A lysine on a strand of the target, a DUF365 domain-containing protein from Methanosarcinales, offers a positive charge between a hydrophobic patch and the site's outer loops, with an acidic helix nearby. The binder is an antibody Fv, numbered sequentially along each chain. Every verdict on binding here comes from a computed assessment of an interface that is itself predicted, and nothing is measured.

Target: MTLSSPFAVIYPLPSHLASRILNGKKSVFVKYPTHETISPKLASCKKLLFYISSSNKEIAGEADIVSIKLMILSDGVSEYGNRLFLTGDELREYSGGRDNKKMMVFVLGEIAKYPEAKCLGRGITMVGEYMSKEEYDDLVGDLI

Starting design: VH: EVQLVESGGGLVKPGGSLKLSCAASGFFFYLYSISWVRQTPEKRLEWVAMIDDFDYGKYYPDSVKGRFTISRDNAKNTLYLQMSSLRSEDTAMYYCARVGGDQGFAYWGQGTLVTVSS VL: DIQMTQSPASQSASLGESVTITCLASQTIKNELAWYQQKPGKSPQLLIYAASKLADGVPSRFSGSGSGTKFSFKISSLQAEDFVSYYCQQYNNNLYTFGGGTKLEIK

That lysine is target K31. Each trial alters the parent, the best design so far.

## Trial 1

Heavy F54 lies against target L13, L17, K31, F85 and Y94, heavy D102 grazes the loop around target R98, and light N94 hydrogen-bonds to target T34. What do heavy F54Q, heavy D102Y and light N94Y do together?

Prediction: The variant is far less likely to bind, by the model, and has no reliable pose. A polar glutamine probably suits the hydrophobic patch poorly, though either tyrosine could contribute.

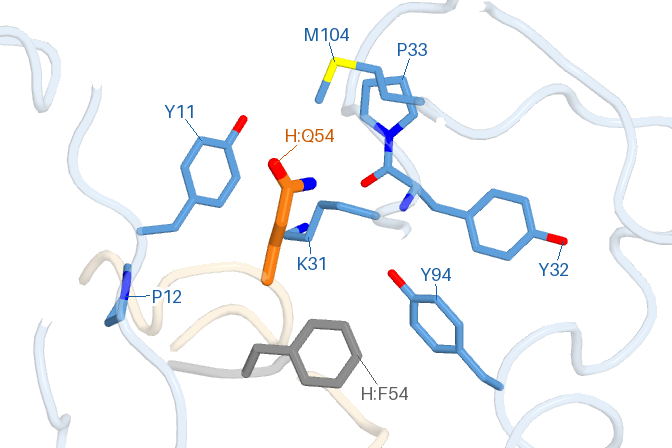
Heavy F54Q overlaid on the parent's pose near target K31 and Y94, with the old side chain gray, the new one orange and target residues blue. Throughout, dashed lines are the polar contacts of just the one model drawn; a bond that most other predictions lack is treated as absent in the text.

## Trial 2

Heavy D52 forms a salt bridge with target K31, while heavy G57 has no lasting contact. How does D52Y with G57T fare?

Prediction: The calculation strongly disfavors the pair and finds no dependable placement. Tyrosine gives up the charge pairing, and threonine may restrict a loop that glycine leaves flexible.

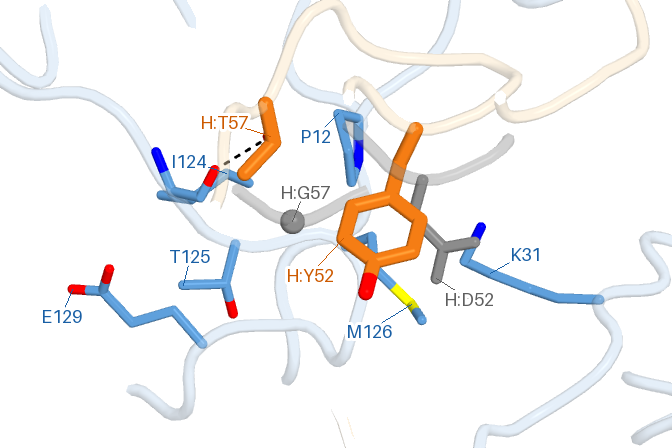
Heavy D52Y and G57T near target P12, K31 and M126.

## Trial 3

Heavy Y32 hydrogen-bonds to target E93, heavy Y56 rests on target Y11, P12 and K31, and heavy D102 skims the target's R98 loop. What follows from Y32F, Y56N and D102S?

Prediction: The design ranks far worse, with its docking unresolved. Phenylalanine lacks the hydroxyl to bond with target E93, one possible cause among these substitutions.

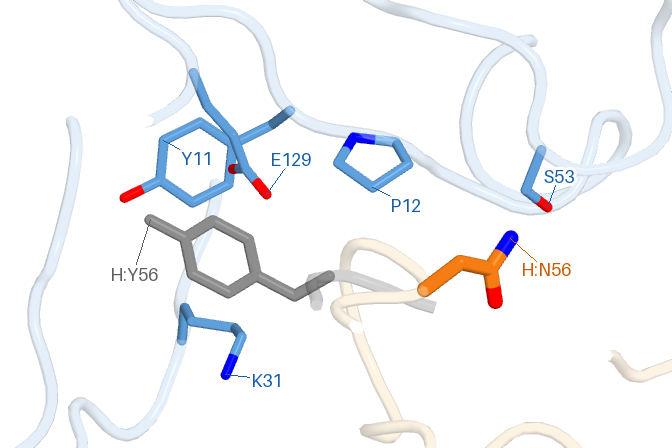
Heavy Y56N overlaid on the parent's pose beside target Y11, P12 and K31.

## Trial 4

Heavy F28 lies along target D89, E90 and E93, heavy D55 hydrogen-bonds to target S53, and heavy Y56 covers target P12. What happens with F28D, D55N and Y56L?

Prediction: Binding is predicted to diminish sharply, and no credible pose emerges. An aspartate facing the acidic helix plausibly meets repulsion, although its effect is not isolated.

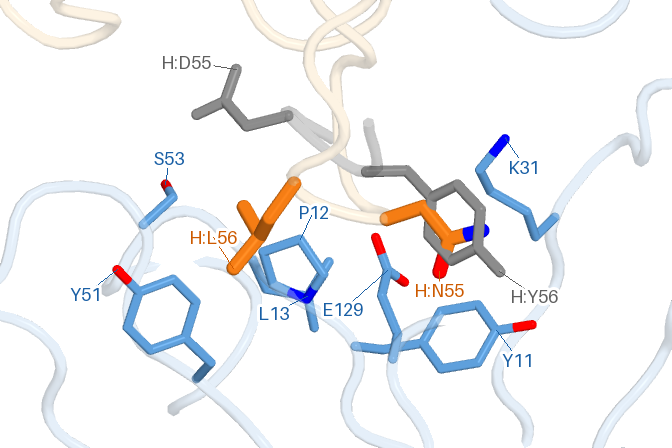
Heavy Y56L and D55N overlaid on the parent's pose near target P12 and S53.

## Trial 5

Heavy Y32 both touches and hydrogen-bonds to target E93, whereas heavy K58 makes no steady contact. How does Y32H with K58T compare?

Prediction: The calculation favors this variant, which becomes the parent. Heavy H32 keeps both interactions, as suits a ring that can donate a hydrogen bond, and heavy T58 stays off the target. These unchanged contacts do not explain the gain.

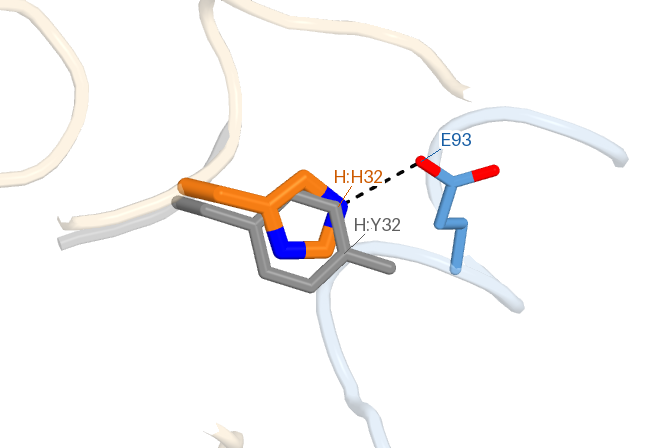
Heavy Y32H beside target E93.

## Trial 6

Heavy F28 rests on the acidic helix, its backbone bonded to target E93. Heavy D53 pairs with target K31 and hydrogen-bonds to target Y94. What is the effect of F28Y and D53S?

Prediction: The pair is predicted to be harmless but no improvement, so the parent stays. Heavy Y28 reproduces the old contacts. Heavy S53 loses target Y94 and holds target K31 by a hydrogen bond, which suggests this salt bridge is replaceable.

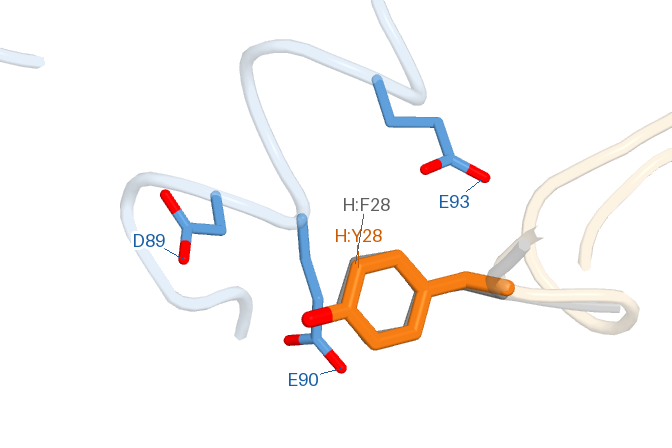
Heavy F28Y against target D89, E90 and E93.

## Trial 7

Heavy D53 engages target K31 and Y94, and neighboring heavy F54 occupies the hydrophobic patch. Where do D53E and F54R leave the design?

Prediction: It ranks far below the parent and lacks a trustworthy pose. Arginine would bring a positive charge into greasy surroundings beside target K31, and the longer glutamate may also fit badly.

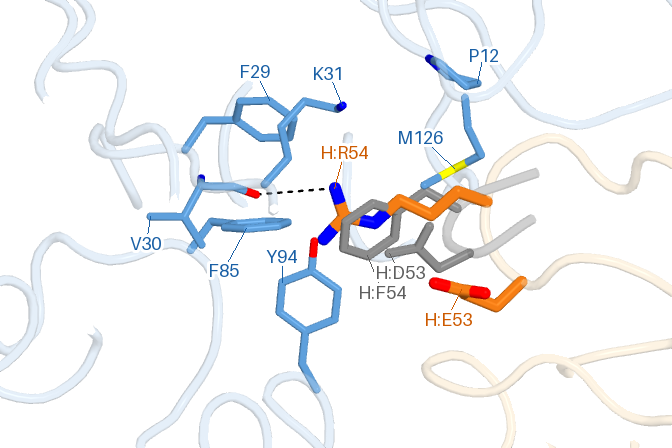
Heavy F54R and D53E near target K31, F85 and Y94.

## Trial 8

Heavy D55 sits against target S53 and hydrogen-bonds to it, while light K53 has no regular partner. What comes of heavy D55G with light K53N?

Prediction: The model finds this variant less likely to bind. Neither new residue holds a contact. Losing the bond to target S53 is the likelier cause, since glycine has no side chain to supply it.

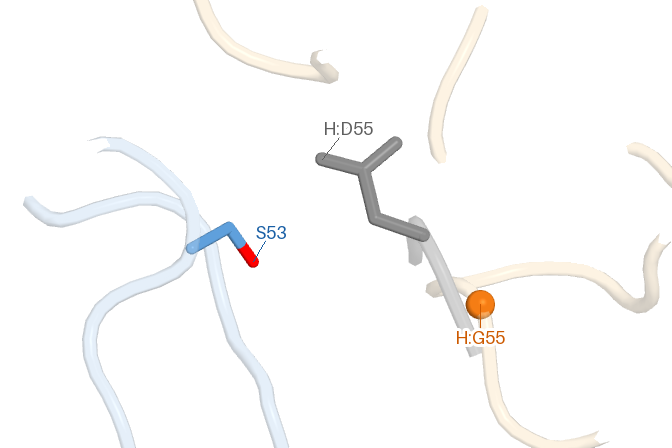
Heavy D55G beside target S53.

## Trial 9

Heavy F27 only brushes target E93, and heavy G101 does the same to target G96 and R98. How do F27R and G101D perform?

Prediction: They are predicted to be very harmful, leaving the pose uncertain. The charges look complementary, and such faint contacts do not account for the loss. Either original residue may help shape its loop.

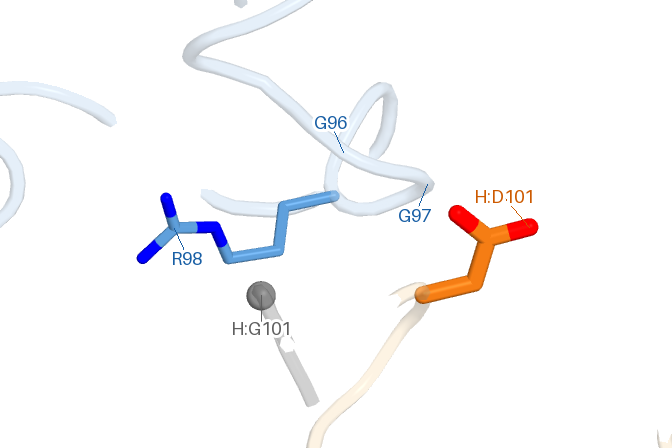
Heavy G101D overlaid on the parent's pose near target G96, G97 and R98.

## Trial 10

Heavy F28 contacts target D89, E90 and E93, and heavy R98 just reaches target E93. What does F28Y do alongside R98Y?

Prediction: The ranking is essentially unchanged, and the parent is retained. Both tyrosines keep their predecessors' contacts, while heavy F54 also reaches target L86. The added hydroxyl at heavy 28 again appears to offer little.

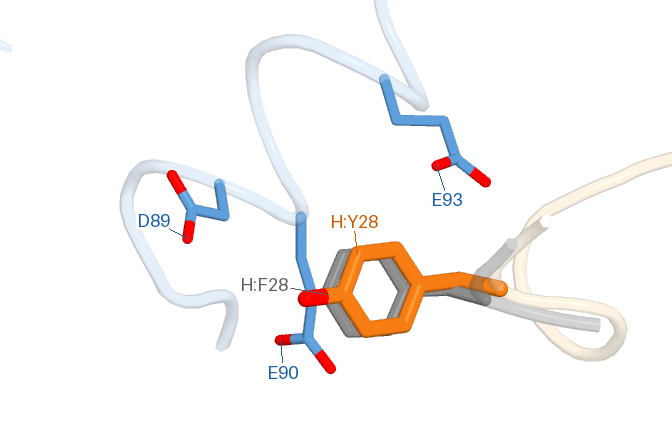
Heavy F28Y alongside target D89, E90 and E93.

## Trial 11

Heavy F27 and G101 lightly touch target E93 and G96, respectively, and heavy D55 bonds to target S53. What results from F27Q, D55N and G101S?

Prediction: The calculation heavily disfavors the set, with no settled binding geometry. Asparagine may be a weaker partner for the serine hydroxyl, or the other substitutions may disturb their loops.

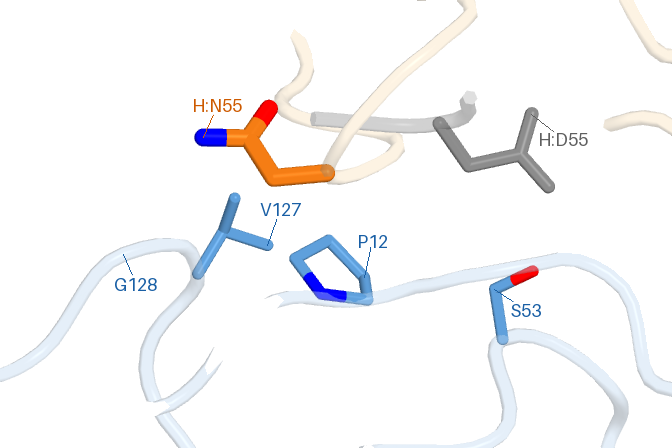
Heavy D55N overlaid on the parent's pose near target P12 and S53.

## Trial 12

Heavy F28 lines the acidic helix, heavy Y30 leans on target H16 and L17 while hydrogen-bonding to target E90, and heavy G57 has no stable contact. How do F28H, Y30N and G57Y rank?

Prediction: They rank much worse, and the model cannot place the antibody with confidence. Asparagine is probably too short to span the tyrosine's partners, though replacing the glycine could matter too.

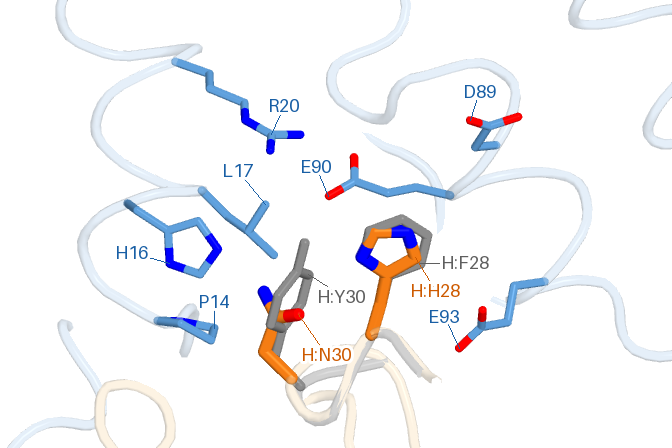
Heavy Y30N and F28H overlaid on the parent's pose near target H16, L17, E90 and E93.

## Trial 13

Heavy Y30, D53 and D55 hydrogen-bond to target E90, Y94 and S53, respectively, and heavy D53 also pairs with target K31. What about Y30F, D53N and D55T?

Prediction: Binding becomes far less likely, by the model, and no convincing pose remains. A hydroxyl and both negative charges vanish together, so the damage may be cumulative.

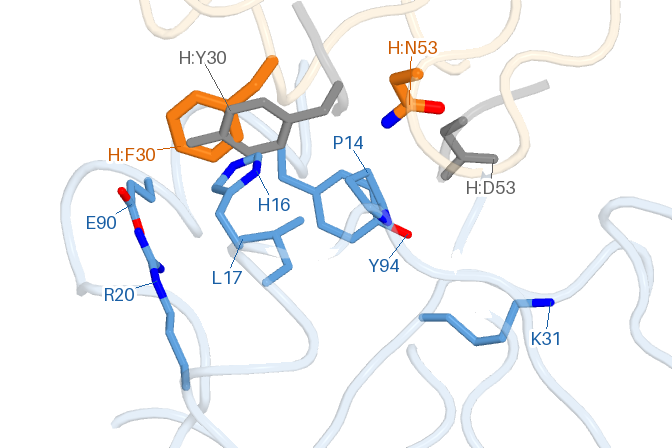
Heavy Y30F and D53N near target L17, K31, E90 and Y94.

## Trial 14

Heavy F54 fills the hydrophobic patch, while heavy G101 and D102 graze the target's G96 loop. What do F54L, G101L and D102T bring?

Prediction: A large drop in binding is predicted. Heavy L54 keeps target K31 and Y94 but loses L13, L17 and F85, and heavy Y30 no longer presses on target E90. Heavy L101 settles on target G96, heavy T102 still only skims it, and heavy D53 gains a salt bridge to target R98. Leucine seems too small for the patch, although the other substitutions may share responsibility.

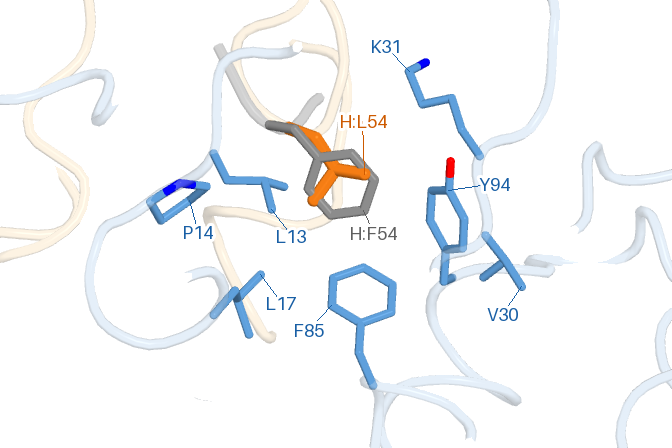
Heavy F54L among target L13, L17, K31, F85 and Y94.

## Trial 15

Heavy F28 lies on target D89, E90 and E93, heavy Y56 contacts target Y11, P12, K31 and G128, and light N92 has no consistent partner. How do heavy F28R, heavy Y56S and light N92Y fare?

Prediction: Together they are predicted to boost binding, and the variant becomes the parent. Heavy R28 leaves target D89 but adds a salt bridge to E93, and light Y92 meets target H35. Heavy S56 makes only glancing contact, so the ring there appears dispensable. Elsewhere, heavy L31 gains target E93, heavy F54 gains target L86, and light N94 bonds to target T34. Charge pairing and new packing may both help.

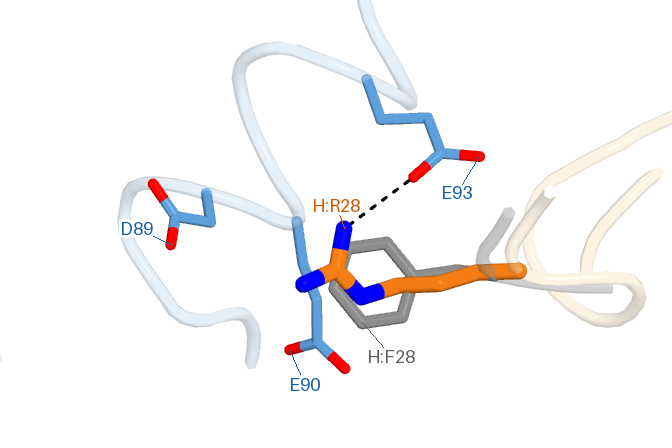
Heavy F28R beside target D89, E90 and E93.

## Trial 16

Heavy D53 bonds to target K31 and Y94, and heavy S56 faintly touches target P12, K31 and M126. What is the result of D53E with S56D?

Prediction: The pair is strongly disfavored by the calculation. Heavy E53 keeps target Y94 but loses K31, heavy F54 also slips off that lysine, and heavy D56 lies against target S53. Extra length or crowded negative charges may displace the loop.

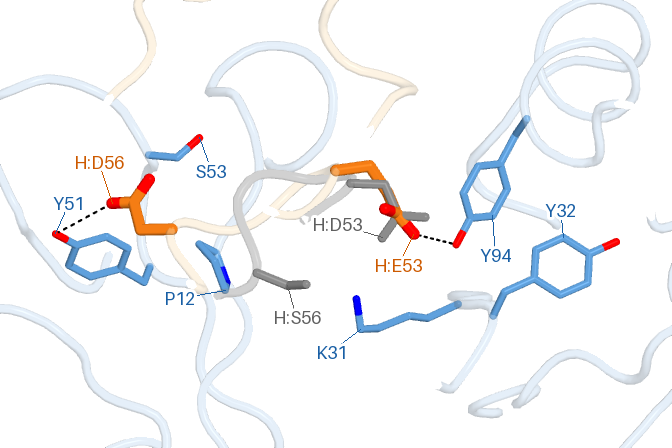
Heavy S56D and D53E near target K31, S53 and Y94, with the parent overlaid on the new pose.

## What the predictions favor

The best design comes from trial 15 and carries heavy F28R, Y32H, Y56S and K58T with light N92Y. Its interface is confidently modelled, and it ranks far better than the start.

Final design: VH: EVQLVESGGGLVKPGGSLKLSCAASGFRFYLHSISWVRQTPEKRLEWVAMIDDFDSGTYYPDSVKGRFTISRDNAKNTLYLQMSSLRSEDTAMYYCARVGGDQGFAYWGQGTLVTVSS VL: DIQMTQSPASQSASLGESVTITCLASQTIKNELAWYQQKPGKSPQLLIYAASKLADGVPSRFSGSGSGTKFSFKISSLQAEDFVSYYCQQYYNNLYTFGGGTKLEIK

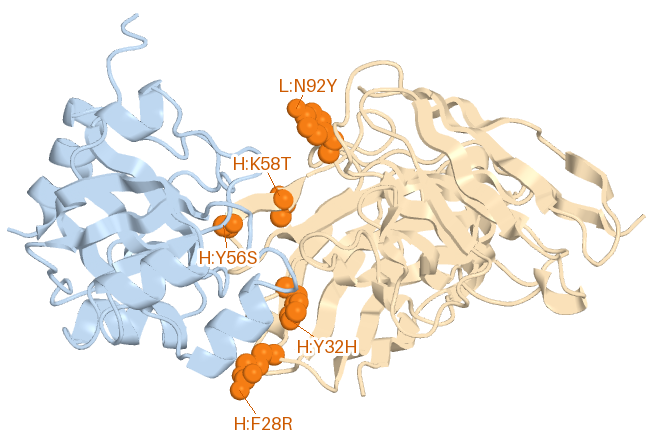
The final complex, with the target pale blue, the binder pale orange and side chains that differ from the start as orange spheres.

The predictions favor phenylalanine at heavy 54, covering target L13, L17, F85, L86 and Y94. Around it, aspartates at heavy 52 and 53 pair with target K31, and heavy D55 bonds to target S53. Serine appears tolerable at heavy 53, and at heavy 56.

The acidic helix suits hydrogen-bond donors and positive charge: heavy Y30 for target E90, and heavy R28 and H32 for target E93, with heavy L31 adding hydrophobic packing. At the rim, heavy D102 and light E32 pair with target K101, light Y92 rests on target H35, and light N94 bonds to target T34.

Since substitutions came in groups, the cautions are inferences. The calculations argue against smaller or polar residues at heavy 54, glutamate at heavy 53, an acid at heavy 28, and replacing heavy Y30, D52 or D55. Heavy F27, G57 and G101 are also best left alone, because every variant changing them ranks far worse despite how little they touch the target.